Designing a minibinder for a Clostridium perfringens XkdX family protein

How does a small helical binder cover a greasy surface bordered by charged and polar groups? The target, an XkdX family protein from Clostridium perfringens, presents leucine, phenylalanine and methionine side chains beside glutamates and amides. Burying the first kind is generally favorable, while burying the second without partners carries a cost.

The target sequence: MAYELCKFQIQGGNYNKKEMEENLILFKMTNQLTSQQYLELYNMINPVVIAQPKVEESNVVVTPTETKVIEPQA

The starting binder, with three helices: SIDELERKFRDALRRGGGREVQRIVRRAERRQEAFARVAAAAAAARGISPPSSPFRALSPEQQEEAVDILQDTASELKSLIRRYSQ

The two are predicted to dock like this:
Amino acid sequence: MAYELCKFQIQGGNYNKKEMEENLILFKMTNQLTSQQYLELYNMINPVVIAQPKVEESNVVVTPTETKVIEPQA
Amino acid sequence: SIDELERKFRDALRRGGGREVQRIVRRAERRQEAFARVAAAAAAARGISPPSSPFRALSPEQQEEAVDILQDTASELKSLIRRYSQ
């Protein structure tokens, strides 16, 4: 339920960004969020910071496969 | 600073805070599960099919109350971290 509650707050815009980032990492470390859920929610509040470096680096090195599917995030 | 919070939390766990963390988290999970069960029962009493997710079974007021429980949990964890960081 933590995932849906955090997502609800972020989508509603009724949250403090610094506080939410702190809460997300705490919920991840206490297994209330999976790592995928953590990353999804984190990217919802920090979309610009993560997308640019990840695309450039991951597209060639991390995803050596021909499928760019793993790479398309933003 | 998020990296610093993660490091402090990891240190608190190593210093024996893990049992208190488990108690905090388990209590929060029990409160959330109890909320979901009450909401599901209320939906059933109204003849409405229960939603696929426990959160969607909550009324808007119940959703806000569930958010408060989650925020209390985070505050308790932050207080624990602060105590072990002294």

All structures and binding outcomes here are computational estimates, and none has been measured.

Binder Ala66 rests against target Leu5, and binder Ala74 against target Asn23 and Phe27. Is A66R/A74K harmful or helpful? Harmful, according to the prediction. Arg66 still meets target Leu5, and Lys74 forms a salt bridge with target Glu22 but leaves Phe27. Binder Lys78 also loses its hydrogen bond to target Asn23, so the new charge pair may not repay what it displaces.

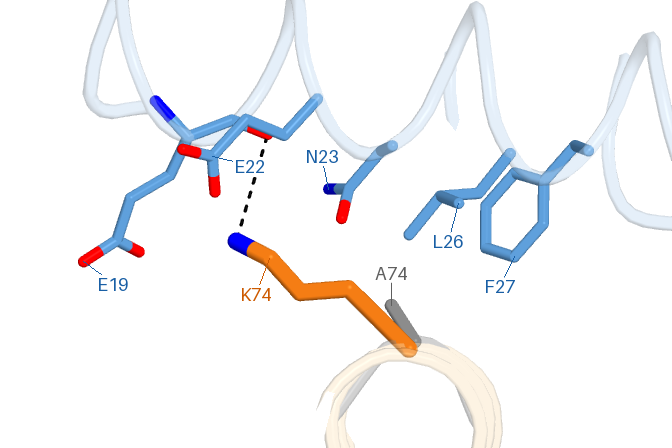
A74K is shown near target Glu22, Asn23 and Phe27, with the old side chain gray, the new one orange and target residues blue. Throughout, dashed lines are the polar contacts of just the one model drawn; the discussion ignores those that don't recur across predictions.

Binder Glu6, in the first helix, touches target Met29. Compare E6R/A74K with the running best, still the starting design: which is predicted to bind more tightly? Neither; they look equivalent. Arg6 adds target Ile25, and Lys74 pairs with target Glu19 and Glu22 while again leaving Phe27. The gains and losses may cancel, and neither substitution is kept.

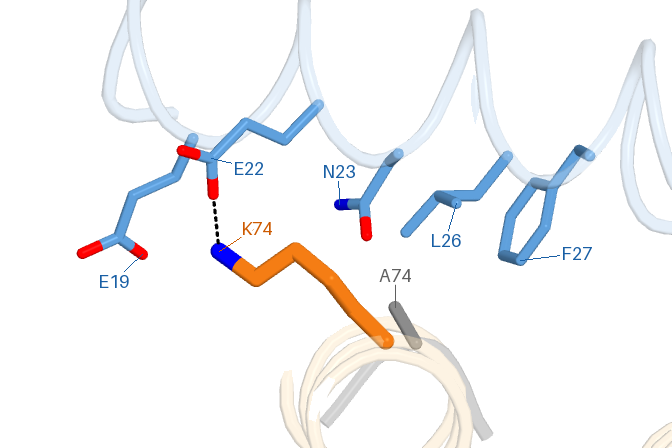
A74K is shown near target Glu19, Glu22 and Asn23.

Binder Lys78, in the third helix, forms a salt bridge with target Glu22, hydrogen-bonds to Asn23 and lies against Leu26. Does K78N weaken binding? No, predicted binding looks unaffected. Asn78 only grazes target Leu26, suggesting that these polar links contribute little overall. With nothing gained, lysine stays.

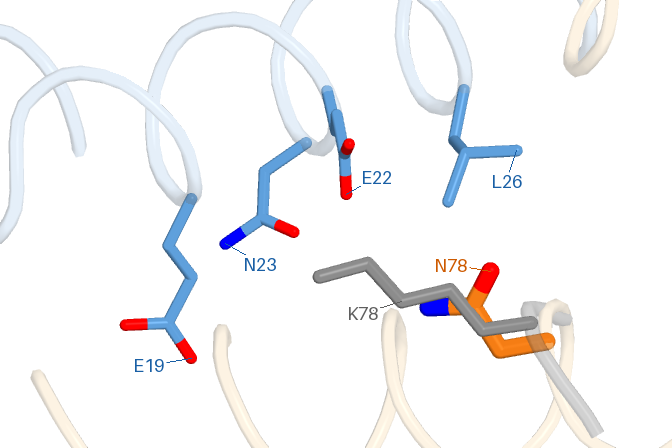
K78N is shown near target Glu22, Asn23 and Leu26.

Binder Val67, in the same helix, contacts target Leu5 and Gln9. Does V67A hurt or help? It helps in the model, and becomes the running best. Ala67 merely brushes target Gln9, but binder Gln32 now contacts target Ala2 and Leu5 and hydrogen-bonds to the Ala2 backbone. Those contacts also appear in the two neutral variants, so they cannot fully explain the gain.

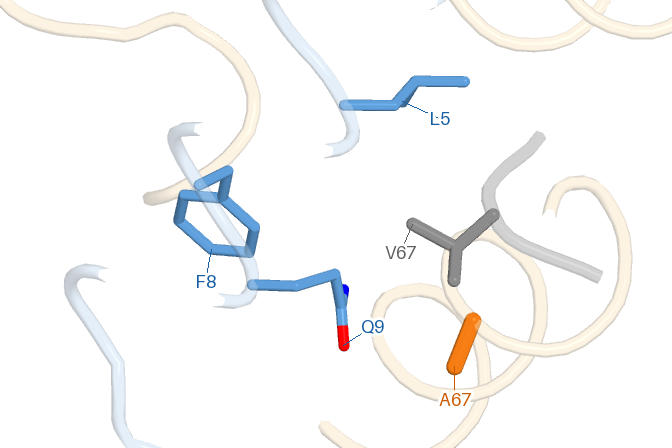
V67A is shown near target Leu5, Phe8 and Gln9.

Binder Phe35, in the second helix, now leans on target Leu5. Which should bind more tightly, F35Y or the running best? The running best, by prediction. Tyr35 has no lasting target contact, perhaps because its added hydroxyl is poorly accommodated beside a leucine.

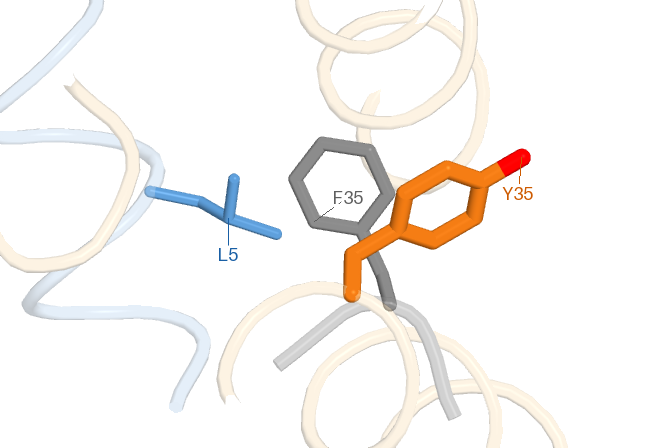
F35Y is shown near target Leu5.

Binder Val25, also in the second helix, sits against target Thr30 and Gln32. Does V25Q weaken predicted binding? Yes, it does. Gln25 hydrogen-bonds to the backbone of target Thr30 but loses target Gln32. The bond may not cover the cost of stripping water from a flexible amide.

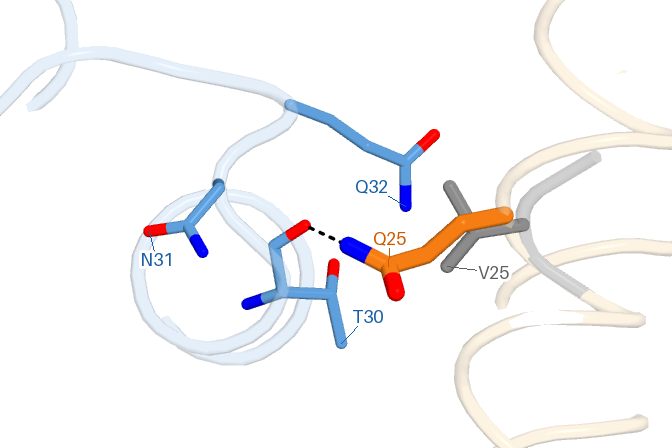
V25Q is shown near target Thr30, Asn31 and Gln32.

In the third helix, binder Gln63 rests on target Phe8, while binder Gln71 skims target Glu19. Is Q63G/Q71L harmful or helpful? Harmful, the calculation suggests. Gly63 scarcely reaches target Phe8 and Gln9, and Leu71 only brushes target Glu19 and Asn23. Glycine may cost both packing and helix stability, though the two substitutions are not separated.

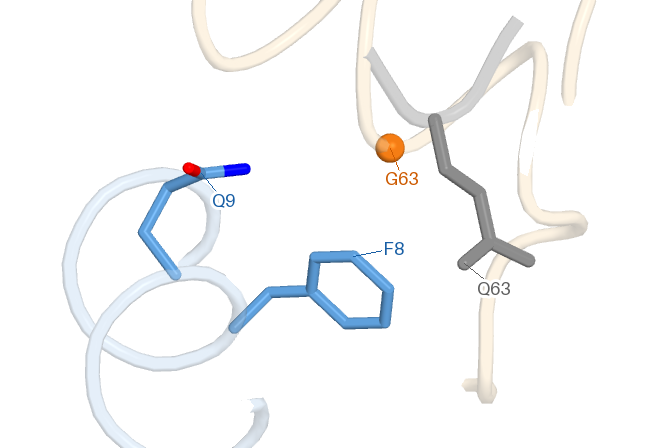
Q63G is shown near target Phe8 and Gln9, with the old binder laid onto the new pose.

Binder Phe55, in a loop, covers target Glu4, Leu5 and Phe8, while binder Ala67 just reaches target Gln9. Compare F55Y/A67I with the running best: which binds more tightly? The variant is predicted to, and both substitutions carry forward. Tyr55 keeps the same partners, Ile67 engages target Phe8 and Gln9, and binder Arg56 also reaches Phe8. Fuller enclosure of that target ring may explain the gain, which belongs to the pair.

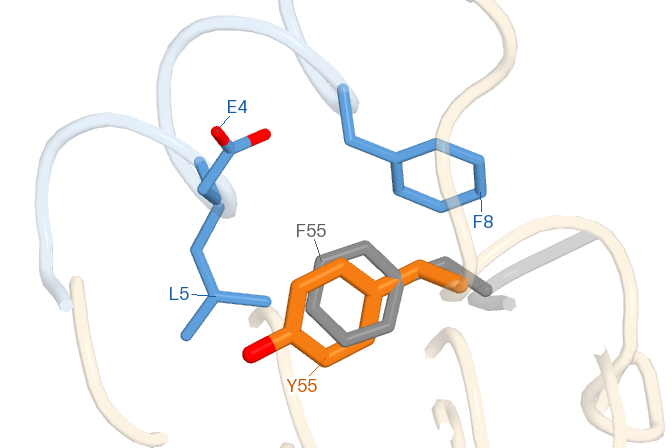
F55Y is shown near target Glu4, Leu5 and Phe8.

Binder Arg10, in the first helix, touches target Met29, and binder Tyr55 holds target Glu4, Leu5 and Phe8. Does R10M/Y55W weaken binding? Yes, and the predicted loss is large. Met10 and Trp55 retain those partners, so the contacts offer no clear explanation. The larger ring or the lost charge could be responsible.

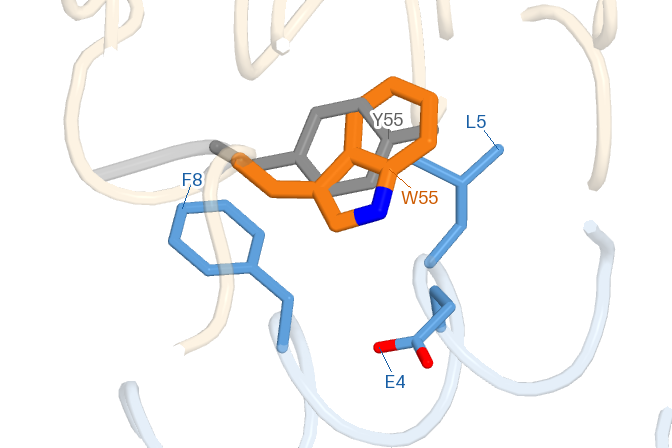
Y55W is shown near target Glu4, Leu5 and Phe8.

Binder Phe9 spans target Leu26, Met29 and Thr30. Binder Gln32 contacts target Met1, Ala2 and Leu5, bonding to the Ala2 backbone. Is F9V/Q32L harmful or helpful? Harmful, as modelled. Val9 keeps only target Met29, and Leu32 only target Leu5. A leucine side chain cannot supply the hydrogen bond, which may matter alongside the reduced packing.

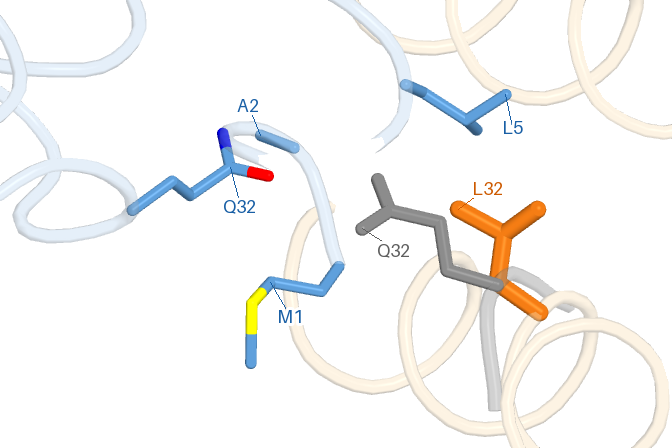
Q32L is shown near target Met1, Ala2 and Leu5.

The binder's own Leu5 lies against target Glu22 and Leu26, and its Tyr55 against target Glu4, Leu5 and Phe8. Which should bind more tightly, L5V/Y55Q or the running best? The running best, by a wide predicted margin. Val5 keeps its partners and adds target Ile25, but Gln55 only grazes target Glu4, and binder Arg56 leaves target Phe8. Lost loop packing is a plausible cause, though it is not isolated.

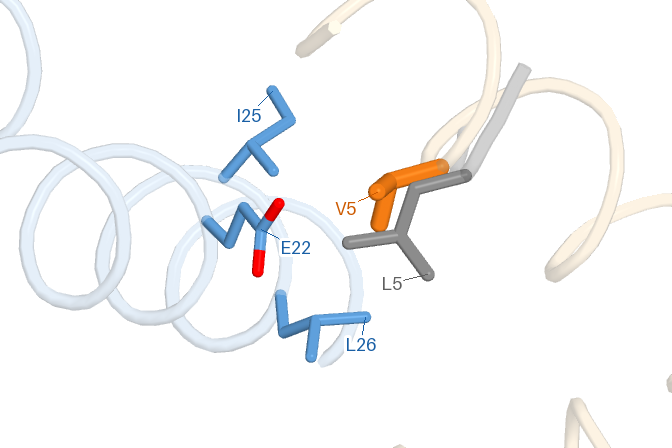
L5V is shown near target Glu22, Ile25 and Leu26.

Return to binder Phe9, reaching from the first helix to target Leu26, Met29 and Thr30. Does F9A weaken binding? No, the prediction is about the same, and phenylalanine stays. Ala9 touches only target Met29, so the ring seems dispensable. That casts suspicion on Q32L in the earlier pair, although alanine is an imperfect stand-in for valine.

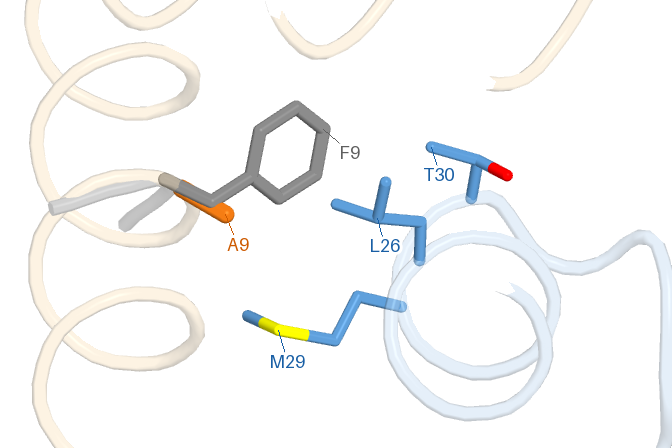
F9A is shown near target Leu26, Met29 and Thr30.

Binder Val25 still adjoins target Thr30 and Gln32. Does V25F hurt or help? It hurts predicted binding badly. Phe25 adds target Phe27, but binder Thr73 loses that residue, and binder Gln32 loses its bond to target Ala2. The bulky ring probably crowds its neighbors out of position.

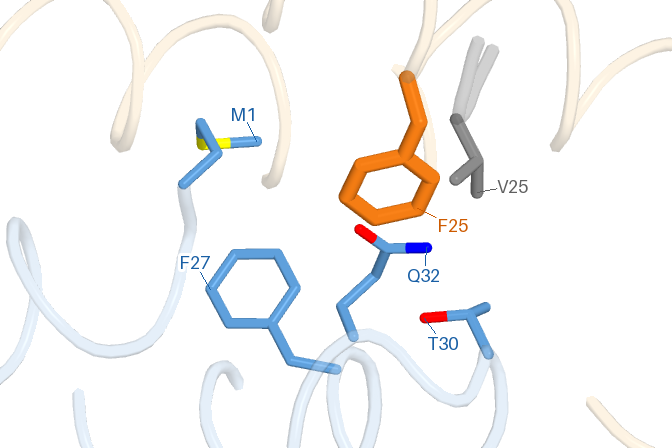
V25F is shown near target Phe27, Thr30 and Gln32.

Binder Gln63 lies on target Phe8. Between Q63R and the running best, which is expected to bind more tightly? The running best. Arg63 keeps the contact, but binder Arg56 loses target Phe8 and binder Gln32 loses target Ala2. Two arginines near one ring may repel each other and shift the fit.

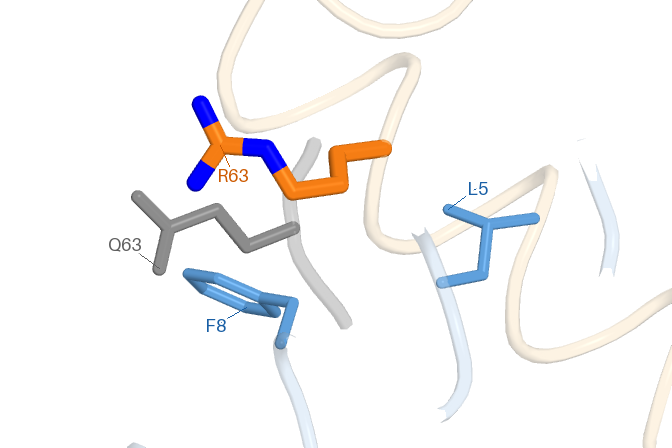
Q63R is shown near target Leu5 and Phe8.

In the first helix, binder Ile2 touches target Glu21, Glu22 and Ile25, while binder Ala12 has no consistent target partner. Does I2L/A12L weaken binding? No, it strengthens predicted binding, and both substitutions are kept. Leu2 drops target Ile25, Leu12 stays off the target, and binder Gln71 gains a hydrogen bond to target Asn23. The local contacts explain little; leucine's preference for helices or better packing within the binder may contribute.

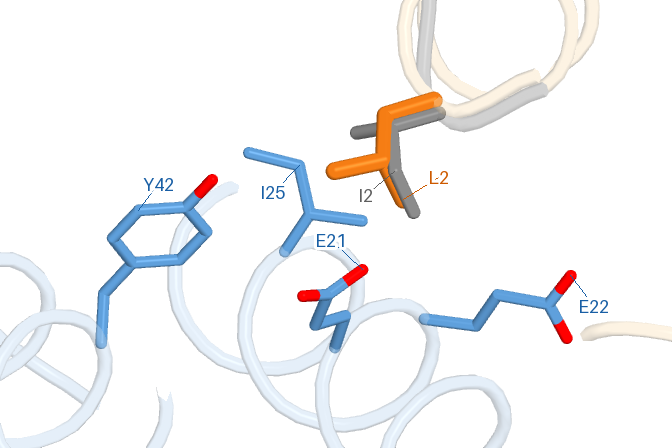
I2L is shown near target Glu21, Glu22 and Ile25.

Binder Gly18 and Ser79, in the second and third helices, make no lasting target contact. Is G18A/S79A harmful or helpful? Neither, in the model, so it is set aside. Both alanines remain off the interface, and any helix stabilization apparently matters little.

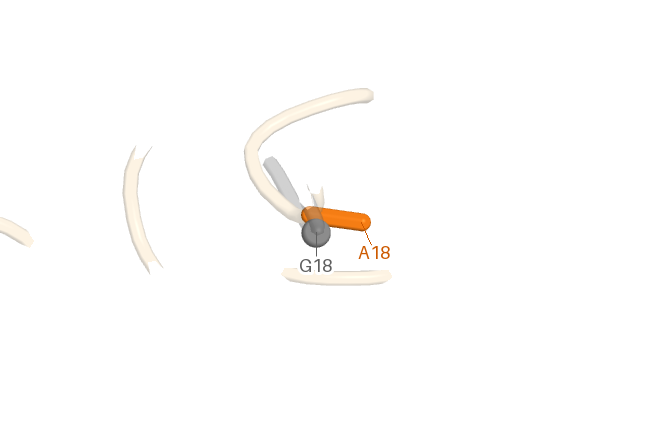
G18A is shown, with no target residue close enough to draw.

Binder Ser52, in the loop, lacks a regular target partner, while binder Gln71 hydrogen-bonds to target Asn23. Which binds more tightly, S52E/Q71T or the running best? They are predicted to be about equal, and the running best stands. Neither new residue holds the target, suggesting that the Asn23 bond is not essential.

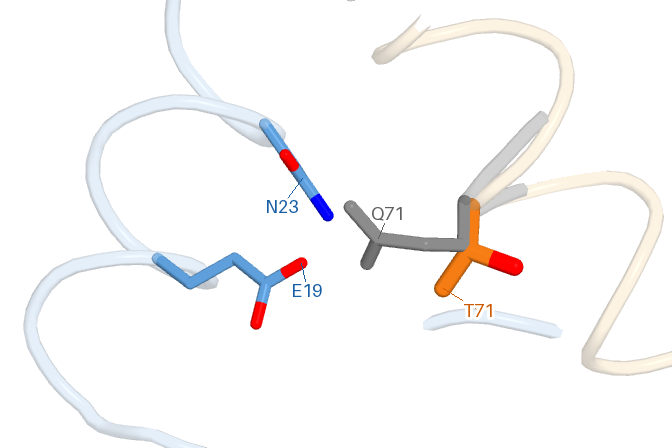
Q71T is shown near target Glu19 and Asn23.

Binder Tyr55 covers target Glu4, Leu5 and Phe8, and binder Ile67 meets target Phe8 and Gln9. Does Y55L/I67V weaken predicted binding? Yes. Leu55 keeps its partners and adds target Met1, but Val67 loses target Phe8. The smaller side chains may together enclose that ring less well.

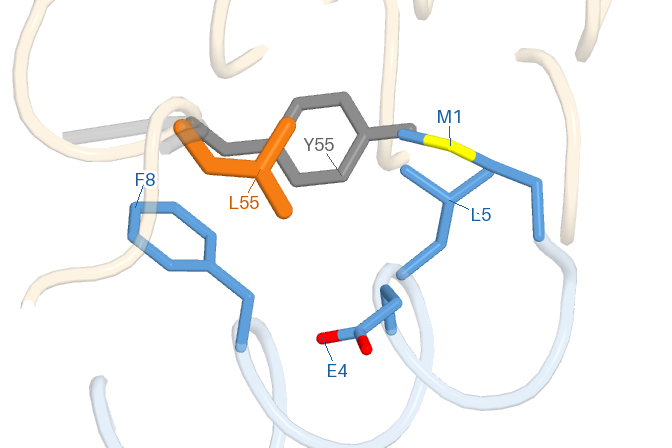
Y55L is shown near target Met1, Glu4, Leu5 and Phe8.

The best design overall carries I2L/A12L/F55Y/V67I relative to the start. It is predicted to bind far better than the starting binder, and its interface is modelled with confidence.

Its sequence: SLDELERKFRDLLRRGGGREVQRIVRRAERRQEAFARVAAAAAAARGISPPSSPYRALSPEQQEEAIDILQDTASELKSLIRRYSQ

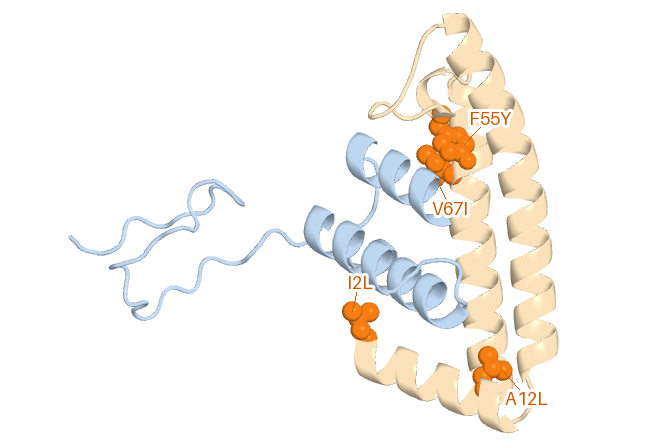
The final complex shows the target in pale blue and the binder in pale orange, with side chains that differ from the start as orange spheres.

What, then, does this target want? Around target Glu4, Leu5, Phe8 and Gln9, the predictions favor an aromatic tyrosine at binder position 55 paired with isoleucine at 67, supported by binder Arg56 and Gln63. Variants carrying tryptophan, glutamine or leucine at 55 all fare worse, though each includes another substitution. The predictions also favor a compact valine at binder position 25 against target Thr30, and probably glutamine at 32 to bond with the target's Ala2 backbone. Binder Leu5, Leu70, Ala74 and Leu77 provide nonpolar cover for target Leu26 and Phe27, and leucines at binder positions 2 and 12 help as a pair.

The predictions disfavor a bulky ring or long amide at binder position 25, tyrosine at 35 and arginine at 63. Added salt bridges to target Glu19 and Glu22 bring no evident benefit, while the binder's Phe9 ring and Lys78 charge each appear dispensable. Overall, the predictions favor side chains that fit closely without displacing their neighbors.